# Side-chain changes in a minibinder against ribosomal protein bL25

An arginine on a loop of the target stood out at the modelled binding site, where aromatic, aliphatic and acidic side chains of the starting binder converged on it. The target was large ribosomal subunit protein bL25 from a Lentisphaerota bacterium, and the binder was a 75-residue, three-helix protein. All structures, and all verdicts on whether binding rose, fell or held steady, came from computation rather than measurement.

Target sequence: MSQEIIVKAEPRSTSGSTAARRLRRAGAVPAVLSTLGGESTLLQLNAHDFERTVSQHVSAQLLVTLDVGGKSCMALLREIQRDGITGRITHADFSQIDTARKMRVQIPLILVGEPEGVRTQNGVLEQHLRQIDVACLPSDVVESFTVDVTNLKLGDDITVADLQLGEKFAIHTRPETVVATVAEVKEEVVAAAAVTADAAAAPAQPELSVKKGKAEEDAAAAAAPAAKAKGK

Starting binder: DYYYFLYLMYMIFQYMLRIDRGEFDEQDFRDLLAMIREALRLARESDDPEMREYRWYYRNNLRQYAYKYIRYRRQ

A model of the two together, with the target as the first chain:
């Protein structure tokens, strides 16, 4: 735990989409706090201050101290919703925590490295488990776990049992669960690479060739793990 | 750019979770692929070593979800 993060909030009594839209126009973000008793408390946050706070952290989850009308509690920021067009935060979900008790959290698994099966054997890395369910003290919560996949060959996998997370974390995900595997690339992937680039370019496909042009390099790179015509 | 990259990381992760759970439509796949492409572009262009490290992560994810999308379309 690097720094204490304080989020100021005010209780609110209004709900619904119309009230939420009015709050956002006034520079506030509607939020909900799930208390330890299982009850929900409706909150509002200052949009500017909250955005500035969240933008300083890369974690999908953020451990904060909520100041609600002068009363403080520890909470986990579980989810932020953003407007797809403006990028502004539209809603935030918090869960109250007890700092003296272990809590269940879902921590992202970030695969690092290029697998040998991808690099030399023309495979595709498939991640099947993107977050792991663990119990730990709030002070031990981390932003992510890094999993090195460099040594995976075609047909190899990594399971939860292969992860070395340390004694601080009680793993609640089954140990036989596959985290990632390297799968063989099939010829249909090559044929559909153009379809994928087209699908990613736009909803109105005939009219968005400019976007498709800019995205094609990355889509071709993704589809071209099979790039068997060139570097294998 | 760093701020926008963090936004993309969060959104990509949430979309991956939904798609992996089967709670999606075709537009969700398209949106995910577009976001991964943009995150990959930012990571490639960045001078920040931490952001550049995500080049491999997002390249692998783009490959994986392109393959999953192709399979989805054939159902």
């Amino acid at each position: 735990m690097s720094q204490e993060i304080i989020v100021k909030a005010e209780p609110r009594s209004t709900s619904g989409s119309t009230a939420a839209r009015r709050l956002r126009r006034a520079g506030a973000v509607p939020a909900v706090l799930s208390t330890l008793g299982g009850e929900s408390t409706l909150l509002q946050l200052n949009a500017h201050d909250f955005e500035r706070t969240v933008s300083q952290h890369v974690s999908a989850q953020l451990l904060v101290t909520l100041d609600v009308g002068g009363k403080s509690c520890m909470a986990l920021l579980r989810e932020i919703q953003r407007d797809g067009i403006t990028g502004r935060i539209t809603h935030a979900d918090f869960s109250q925590i007890d700092t003296a008790r272990k809590m269940r959290v879902q921590i992202p698994l970030i695969l690092v490295g290029e697998p040998e099966g991808v690099r030399t054997q023309n495979g595709v890395l498939e991640q099947h488990l993107r977050q792991i369910d663990v119990a730990c003290l709030p002070s031990d919560v981390v932003e992510s776990f890094t999993v090195d996949v460099t040594n995976l060959k075609l047909g190899d996998d990594i399971t939860v049992a292969d992860l070395q997370l340390g004694e601080k974390f009680a793993i609640h995900t089954r140990p036989e669960t596959v985290v990632a595997t390297v799968a063989e690339v099939k010829e249909e992937v090559v044929a559909a690479a153009a379809v994928t680039a087209d699908a990613a370019a736009a909803p109105a496909q005939p009219e968005l060739s400019v976007k498709k042009g800019k995205a094609e390099e990355d889509a071709a790179a993704a589809a071209a793990p099979a790039a068997k015509a060139k570097g294998k | 750019d760093y701020y926008y990259f963090l936004y993309l990381m969060y959104m990509i992760f949430q979309y991956m979770l939904r798609i992996d759970r089967g709670e999606f439509d075709e537009q969700d796949f398209r949106d995910l692929l577009a976001m991964i492409r943009e995150a990959l572009r930012l990571a490639r262009e960045s001078d920040d070593p931490e952001m550049r490290e995500y080049r491999w992560y997002y390249r692998n994810n783009l490959r994986q979800y392109a393959y999953k999308y192709i399979r989805y379309r054939r159902q």

The arginine was target R130. Each step mutated the best design so far, called the reference, and was compared with it. Mutated positions belong to the binder, and the residues they contact belong to the target.

Step 1. The mutations were R to K at position 37, in helix 2, and I to V at position 70, in helix 3. R37 had rested against A200 and D218, and I70 against A192. The pair was predicted to be harmful and was dropped. In a shifted pose, V70 still reached A192, while K37 kept only A200. Losing the acidic neighbour may have mattered, but neither mutation was tested alone.

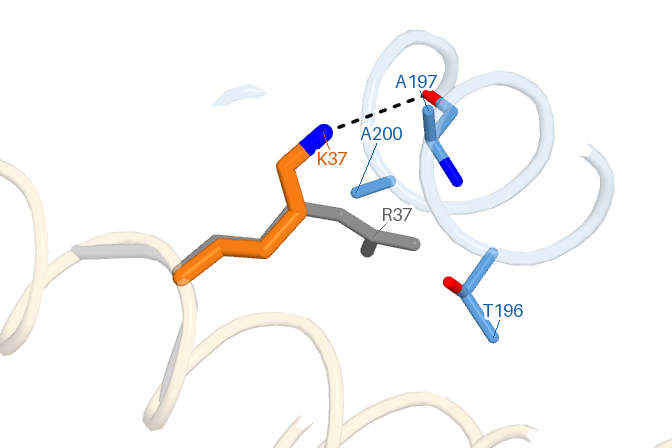
R to K at position 37 near target T196, A197 and A200, with the old binder laid onto the new pose (old side chain gray, new orange, target residues blue). In every panel, a dashed line is a polar contact in that particular model; the text counts only contacts that most of the models share.

Step 2. M to R at position 9 replaced a helix 1 residue that had no consistent target contact. The variant was predicted to bind better and became the reference. R9 hydrogen-bonded to the backbone of Q56 and lay against V58, suggesting that its long chain and polar tip suited this spot. The pose also moved, adding contacts around V112 and G113 while binder Q64 lost hydrogen bonds.

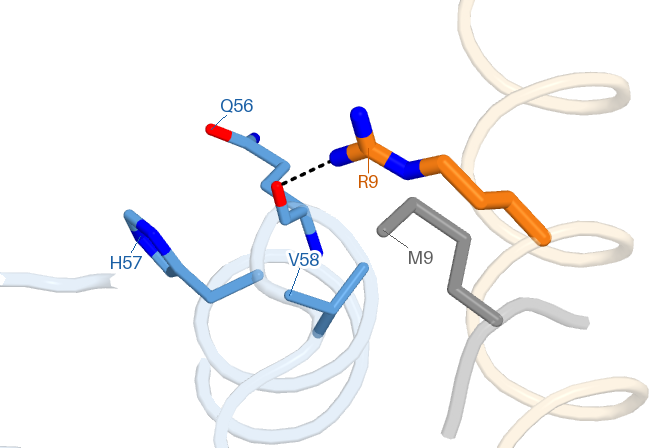
M to R at position 9, with target Q56, H57 and V58.

Step 3. This step combined R to M at position 9, F to R at position 13 and L to R at position 40. R9 had engaged Q56 and V58, F13 had covered P108, R130 and Q131, and L40 had no regular partner. Predicted binding was far worse, and the reference stood. No reliable pose emerged. Since the starting design had docked with M9, the new arginines were the likelier cause, perhaps through repulsion between R13 and target R130 or disrupted packing within the binder.

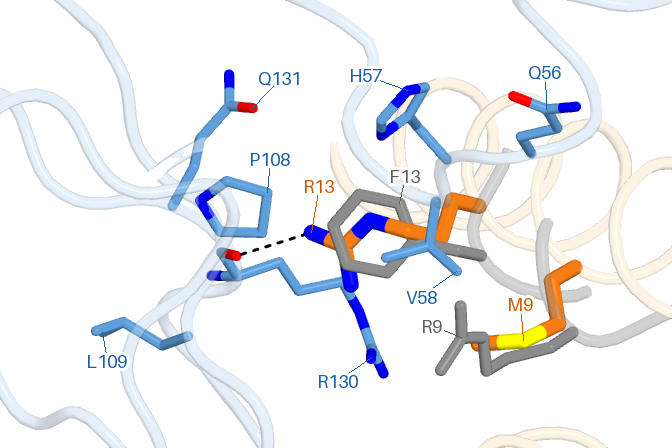
F to R at position 13 and R to M at position 9, with target Q56, V58, P108, R130 and Q131.

Step 4. R to K at position 9 was paired with R to Q at position 63, in helix 3. R9 had bonded to the Q56 backbone, and R63 to N122 and the G123 backbone. Together they were predicted to be very harmful and were discarded. K9 retained V58 without the hydrogen bond, and Q63 only grazed V124 and V189. Neither apparently replaced arginine's reach and hydrogen bonding.

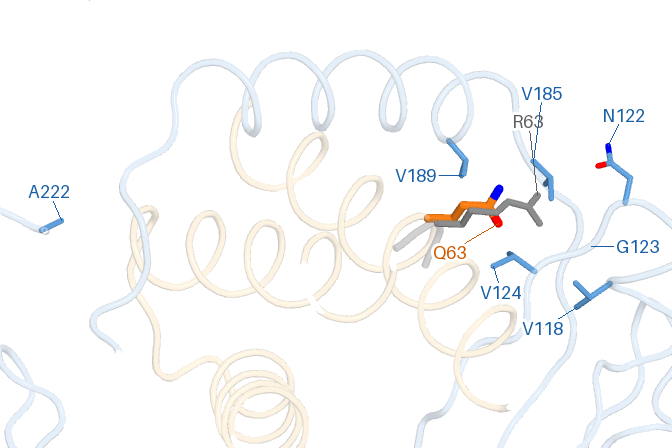
R to Q at position 63, with target N122, G123, V124 and V189.

Step 5. The mutations were R to Q at position 9, the partner of Q56 and V58, and L to F at position 33, which had no lasting target contact. The variant was predicted to bind worse and was set aside. Q9 merely brushed V58, and F33 found no partner. Like methionine and lysine, glutamine missed the backbone bond, although an effect of F33 could not be excluded.

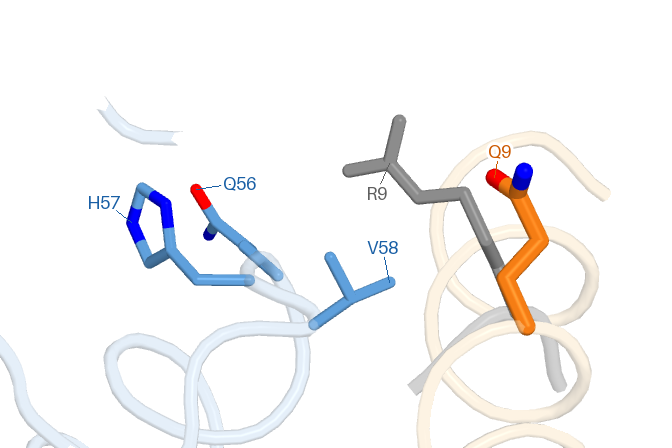
R to Q at position 9, with target Q56, H57 and V58.

Step 6. Three mutations came together: F to N at position 13, D to N at position 31 and R to A at position 44. F13 had lain over P108, R130 and Q131, D31 had skimmed Q205 and L208, and R44 had no stable contact. The set was predicted to be harmful and was not kept. N13 lost the ring's contacts, N31 skimmed L208, and A44 stayed unengaged. Removing the broad aromatic surface was the most plausible cause.

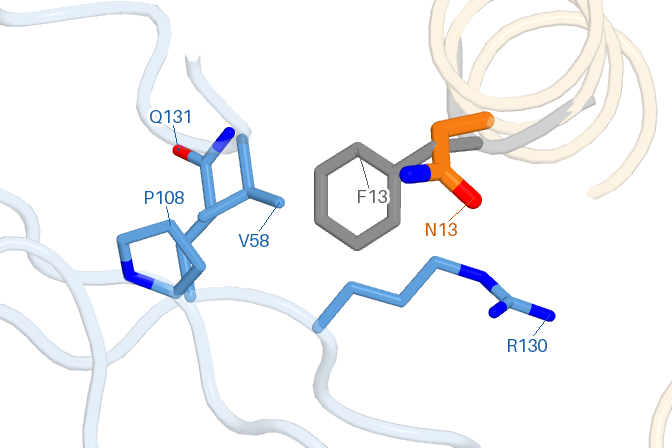
F to N at position 13, with target V58, P108, R130 and Q131.

Step 7. D to E at position 20 accompanied I to N at position 70. D20 had formed a salt bridge with R130, and I70 had sat against A192 and A193. Binding was predicted to be worse, leaving the reference in place. E20 preserved the salt bridge, but N70 lost both alanines as the pose moved. A polar amide probably matched their methyl groups poorly.

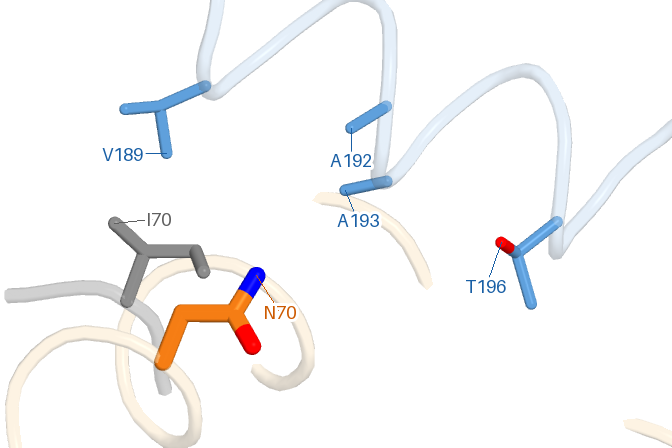
I to N at position 70, with target V189, A192, A193 and T196.

Step 8. The variant carried Y to I at position 4, D to Y at position 20 and R to D at position 41. Y4 had contacted V210, D20 had paired with R130, and R41 had no steady partner. It was predicted to bind far worse and was dropped. I4 and D41 held no contacts, and Y20 only grazed H128. Losing the charge opposite R130 probably contributed, though the mutations were not separated.

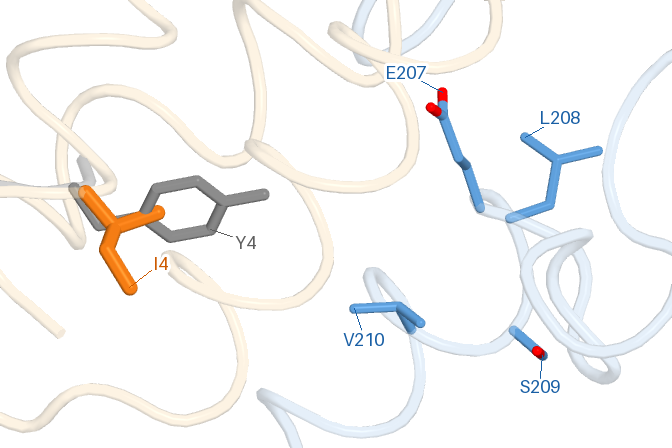
Y to I at position 4, with target E207, L208, S209 and V210.

Step 9. The mutations were D to N at position 48, Y to I at position 67 and I to V at position 70. D48 lay in a loop without regular target contact, Y67 had touched V189, and I70 had touched A192 and A193. The combination was predicted to be helpful, and all three were carried forward. N48 stayed unengaged, V70 kept both alanines, and I67 settled against V124, V185 and A193. Compact branched side chains may have fitted this nonpolar surface more closely. V70 had also featured in step 1, so it could not be called helpful by itself.

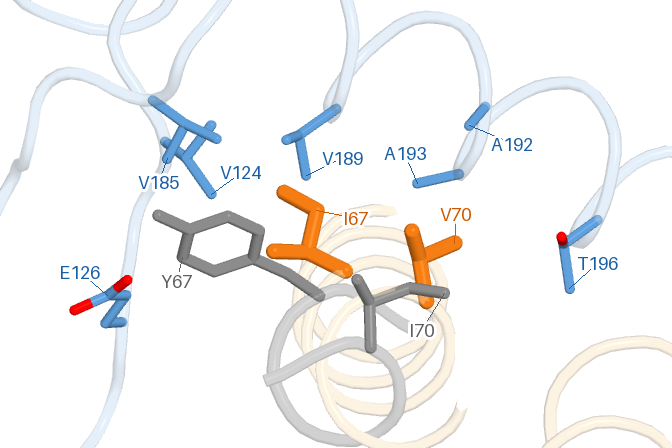
Y to I at position 67 and I to V at position 70, with target V124, V185, V189, A192 and A193.

Step 10. Y to I at position 7 and F to N at position 13 were joined by R to W at position 63. Y7 had brushed S55, F13 had covered V58, P108, R130 and Q131, and R63 had lightly touched V118, N122 to V124, and V190. The prediction was for far worse binding, and the reference was retained. W63 gained packing with V190, A193 and A194, but I7 lost contact and N13 only skimmed V58. As in step 6, losing the phenylalanine was a likely contributor.

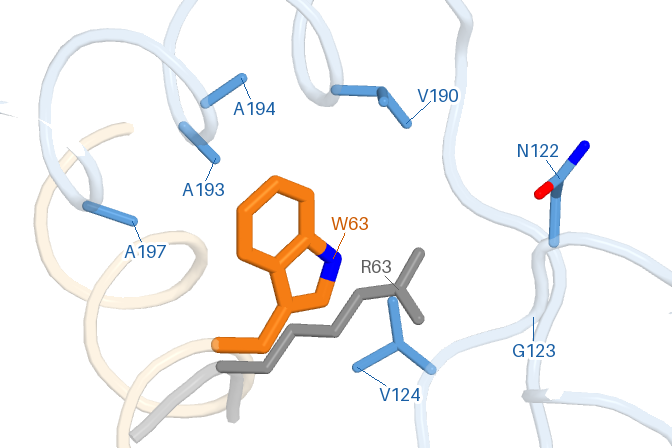
R to W at position 63, with target N122, G123, V124, V190, A193 and A194.

Step 11. E to Q at position 45 was combined with W to L at position 56, in helix 3. E45 had grazed A229, and W56 had leaned on E114. This variant was predicted to bind better and became the reference. Q45 had no stable contact, while L56 met both G113 and E114 in a shifted pose. These small differences did not clearly explain the gain.

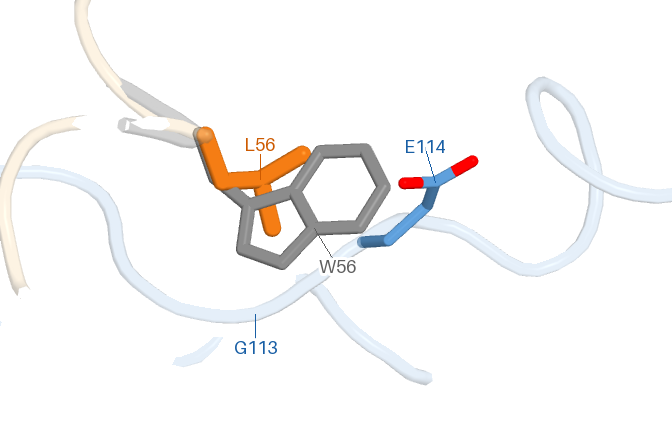
W to L at position 56, with target G113 and E114.

Step 12. The mutations were R to L at position 37 and Q to S at position 64. R37 had formed a salt bridge with D198, bonded to the A197 backbone and touched A201. Q64 had lain against E126 and bonded to R130 and the Q127 backbone. The pair was predicted to be harmful and was discarded. L37 kept only A201, and S64 bonded to the L125 backbone instead. Both sites seemed to favor long polar side chains.

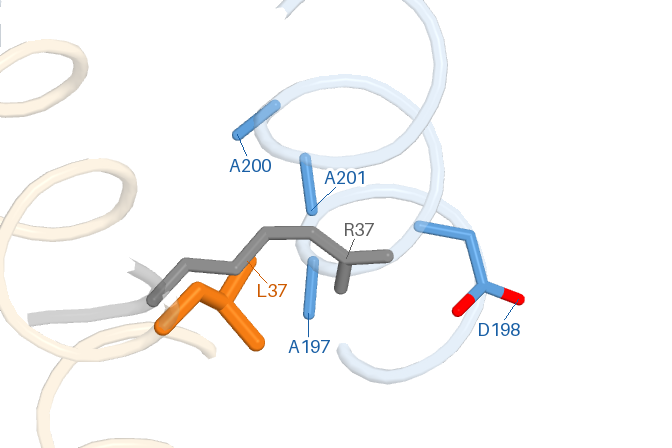
R to L at position 37, with target A197, D198, A200 and A201.

Step 13. L to I at position 56 altered the residue lying against G113 and E114. The mutation was predicted to be harmless but offered no gain, so leucine stayed. I56 kept E114, and binder Y57 picked up L111 as the pose moved, possibly offsetting the loss of G113.

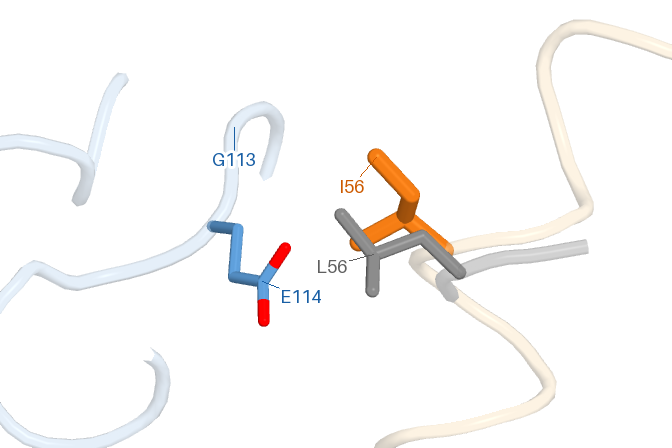
L to I at position 56, with target G113 and E114.

Step 14. Y to I at position 10 was paired with N to K at position 60. Y10 had nestled against V54, S55 and R82, hydrogen-bonding to the last, and N60 had touched L125. Far worse binding was predicted, and neither mutation was kept. No dependable pose was found. Isoleucine lacked tyrosine's ring and hydroxyl, and lysine placed a charge beside a leucine, so either could have been responsible.

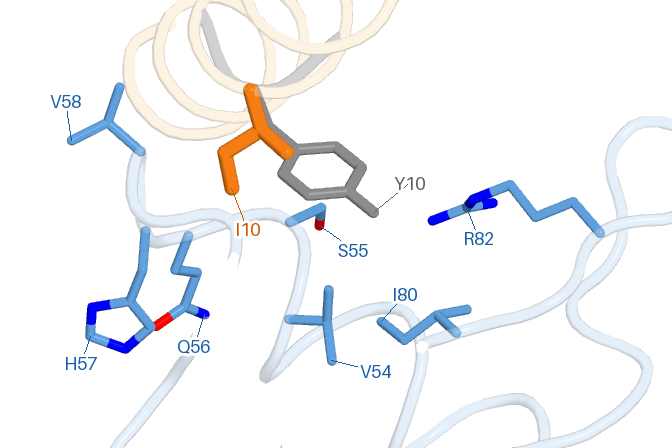
Y to I at position 10, laid onto the earlier design's pose, with target V54, S55 and R82.

Step 15. L to Y at position 56 put a ring where leucine had met G113 and E114. Predicted binding was about the same, and the reference was unchanged. Y56 kept both contacts, and binder R9 gained a salt bridge with E143. The similar results for leucine, isoleucine and tyrosine suggested a position tolerant of shape.

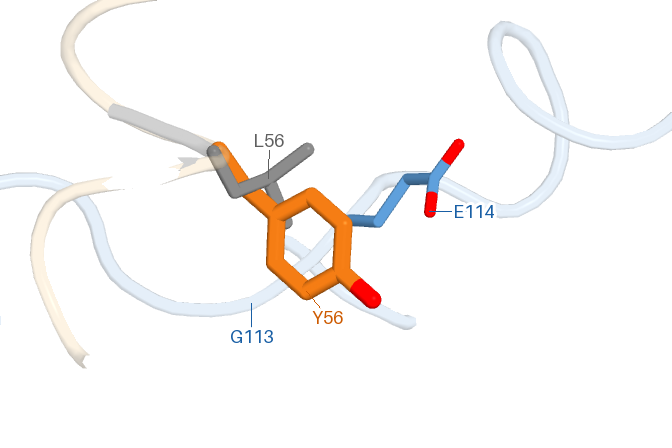
L to Y at position 56, with target G113 and E114.

The best design was that of step 11, which had a confidently modelled interface and was predicted to bind far better than the start. It carried the new residues R9, Q45, N48, L56, I67 and V70.

Final binder: DYYYFLYLRYMIFQYMLRIDRGEFDEQDFRDLLAMIREALRLARQSDNPEMREYRLYYRNNLRQYAIKYVRYRRQ

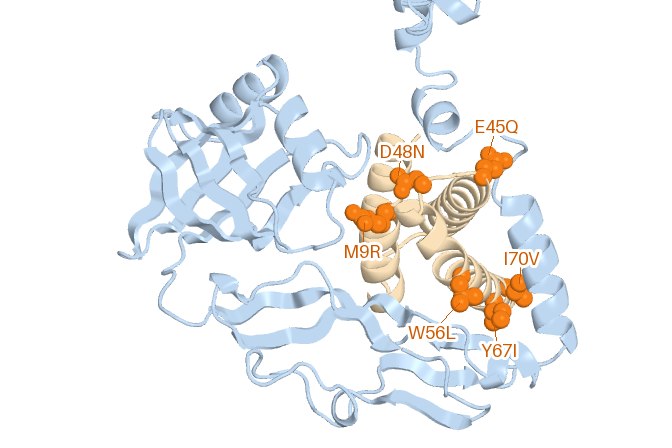
The final complex, with the target pale blue, the binder pale orange and side chains that differ from the start as orange spheres.

The predictions favored a binder that surrounded target R130 with an aromatic ring at position 13, an acid at 20 and hydrogen-bonding partners at 64 and 65. They also favored arginine at 9 for the target's Q56 backbone, tyrosine at 10 for R82, and arginine at 37 for D198. Compact nonpolar residues at 67 and 70 suited the target's valine and alanine surface, while 56 accepted several hydrophobic shapes. Although most evidence came from combined mutations, the predictions argued against replacing the arginines at 9, 37 and 63, removing the rings at 10 and 13 or the charge at 20, shortening 64, and placing lysine at 60 or a polar residue at 70.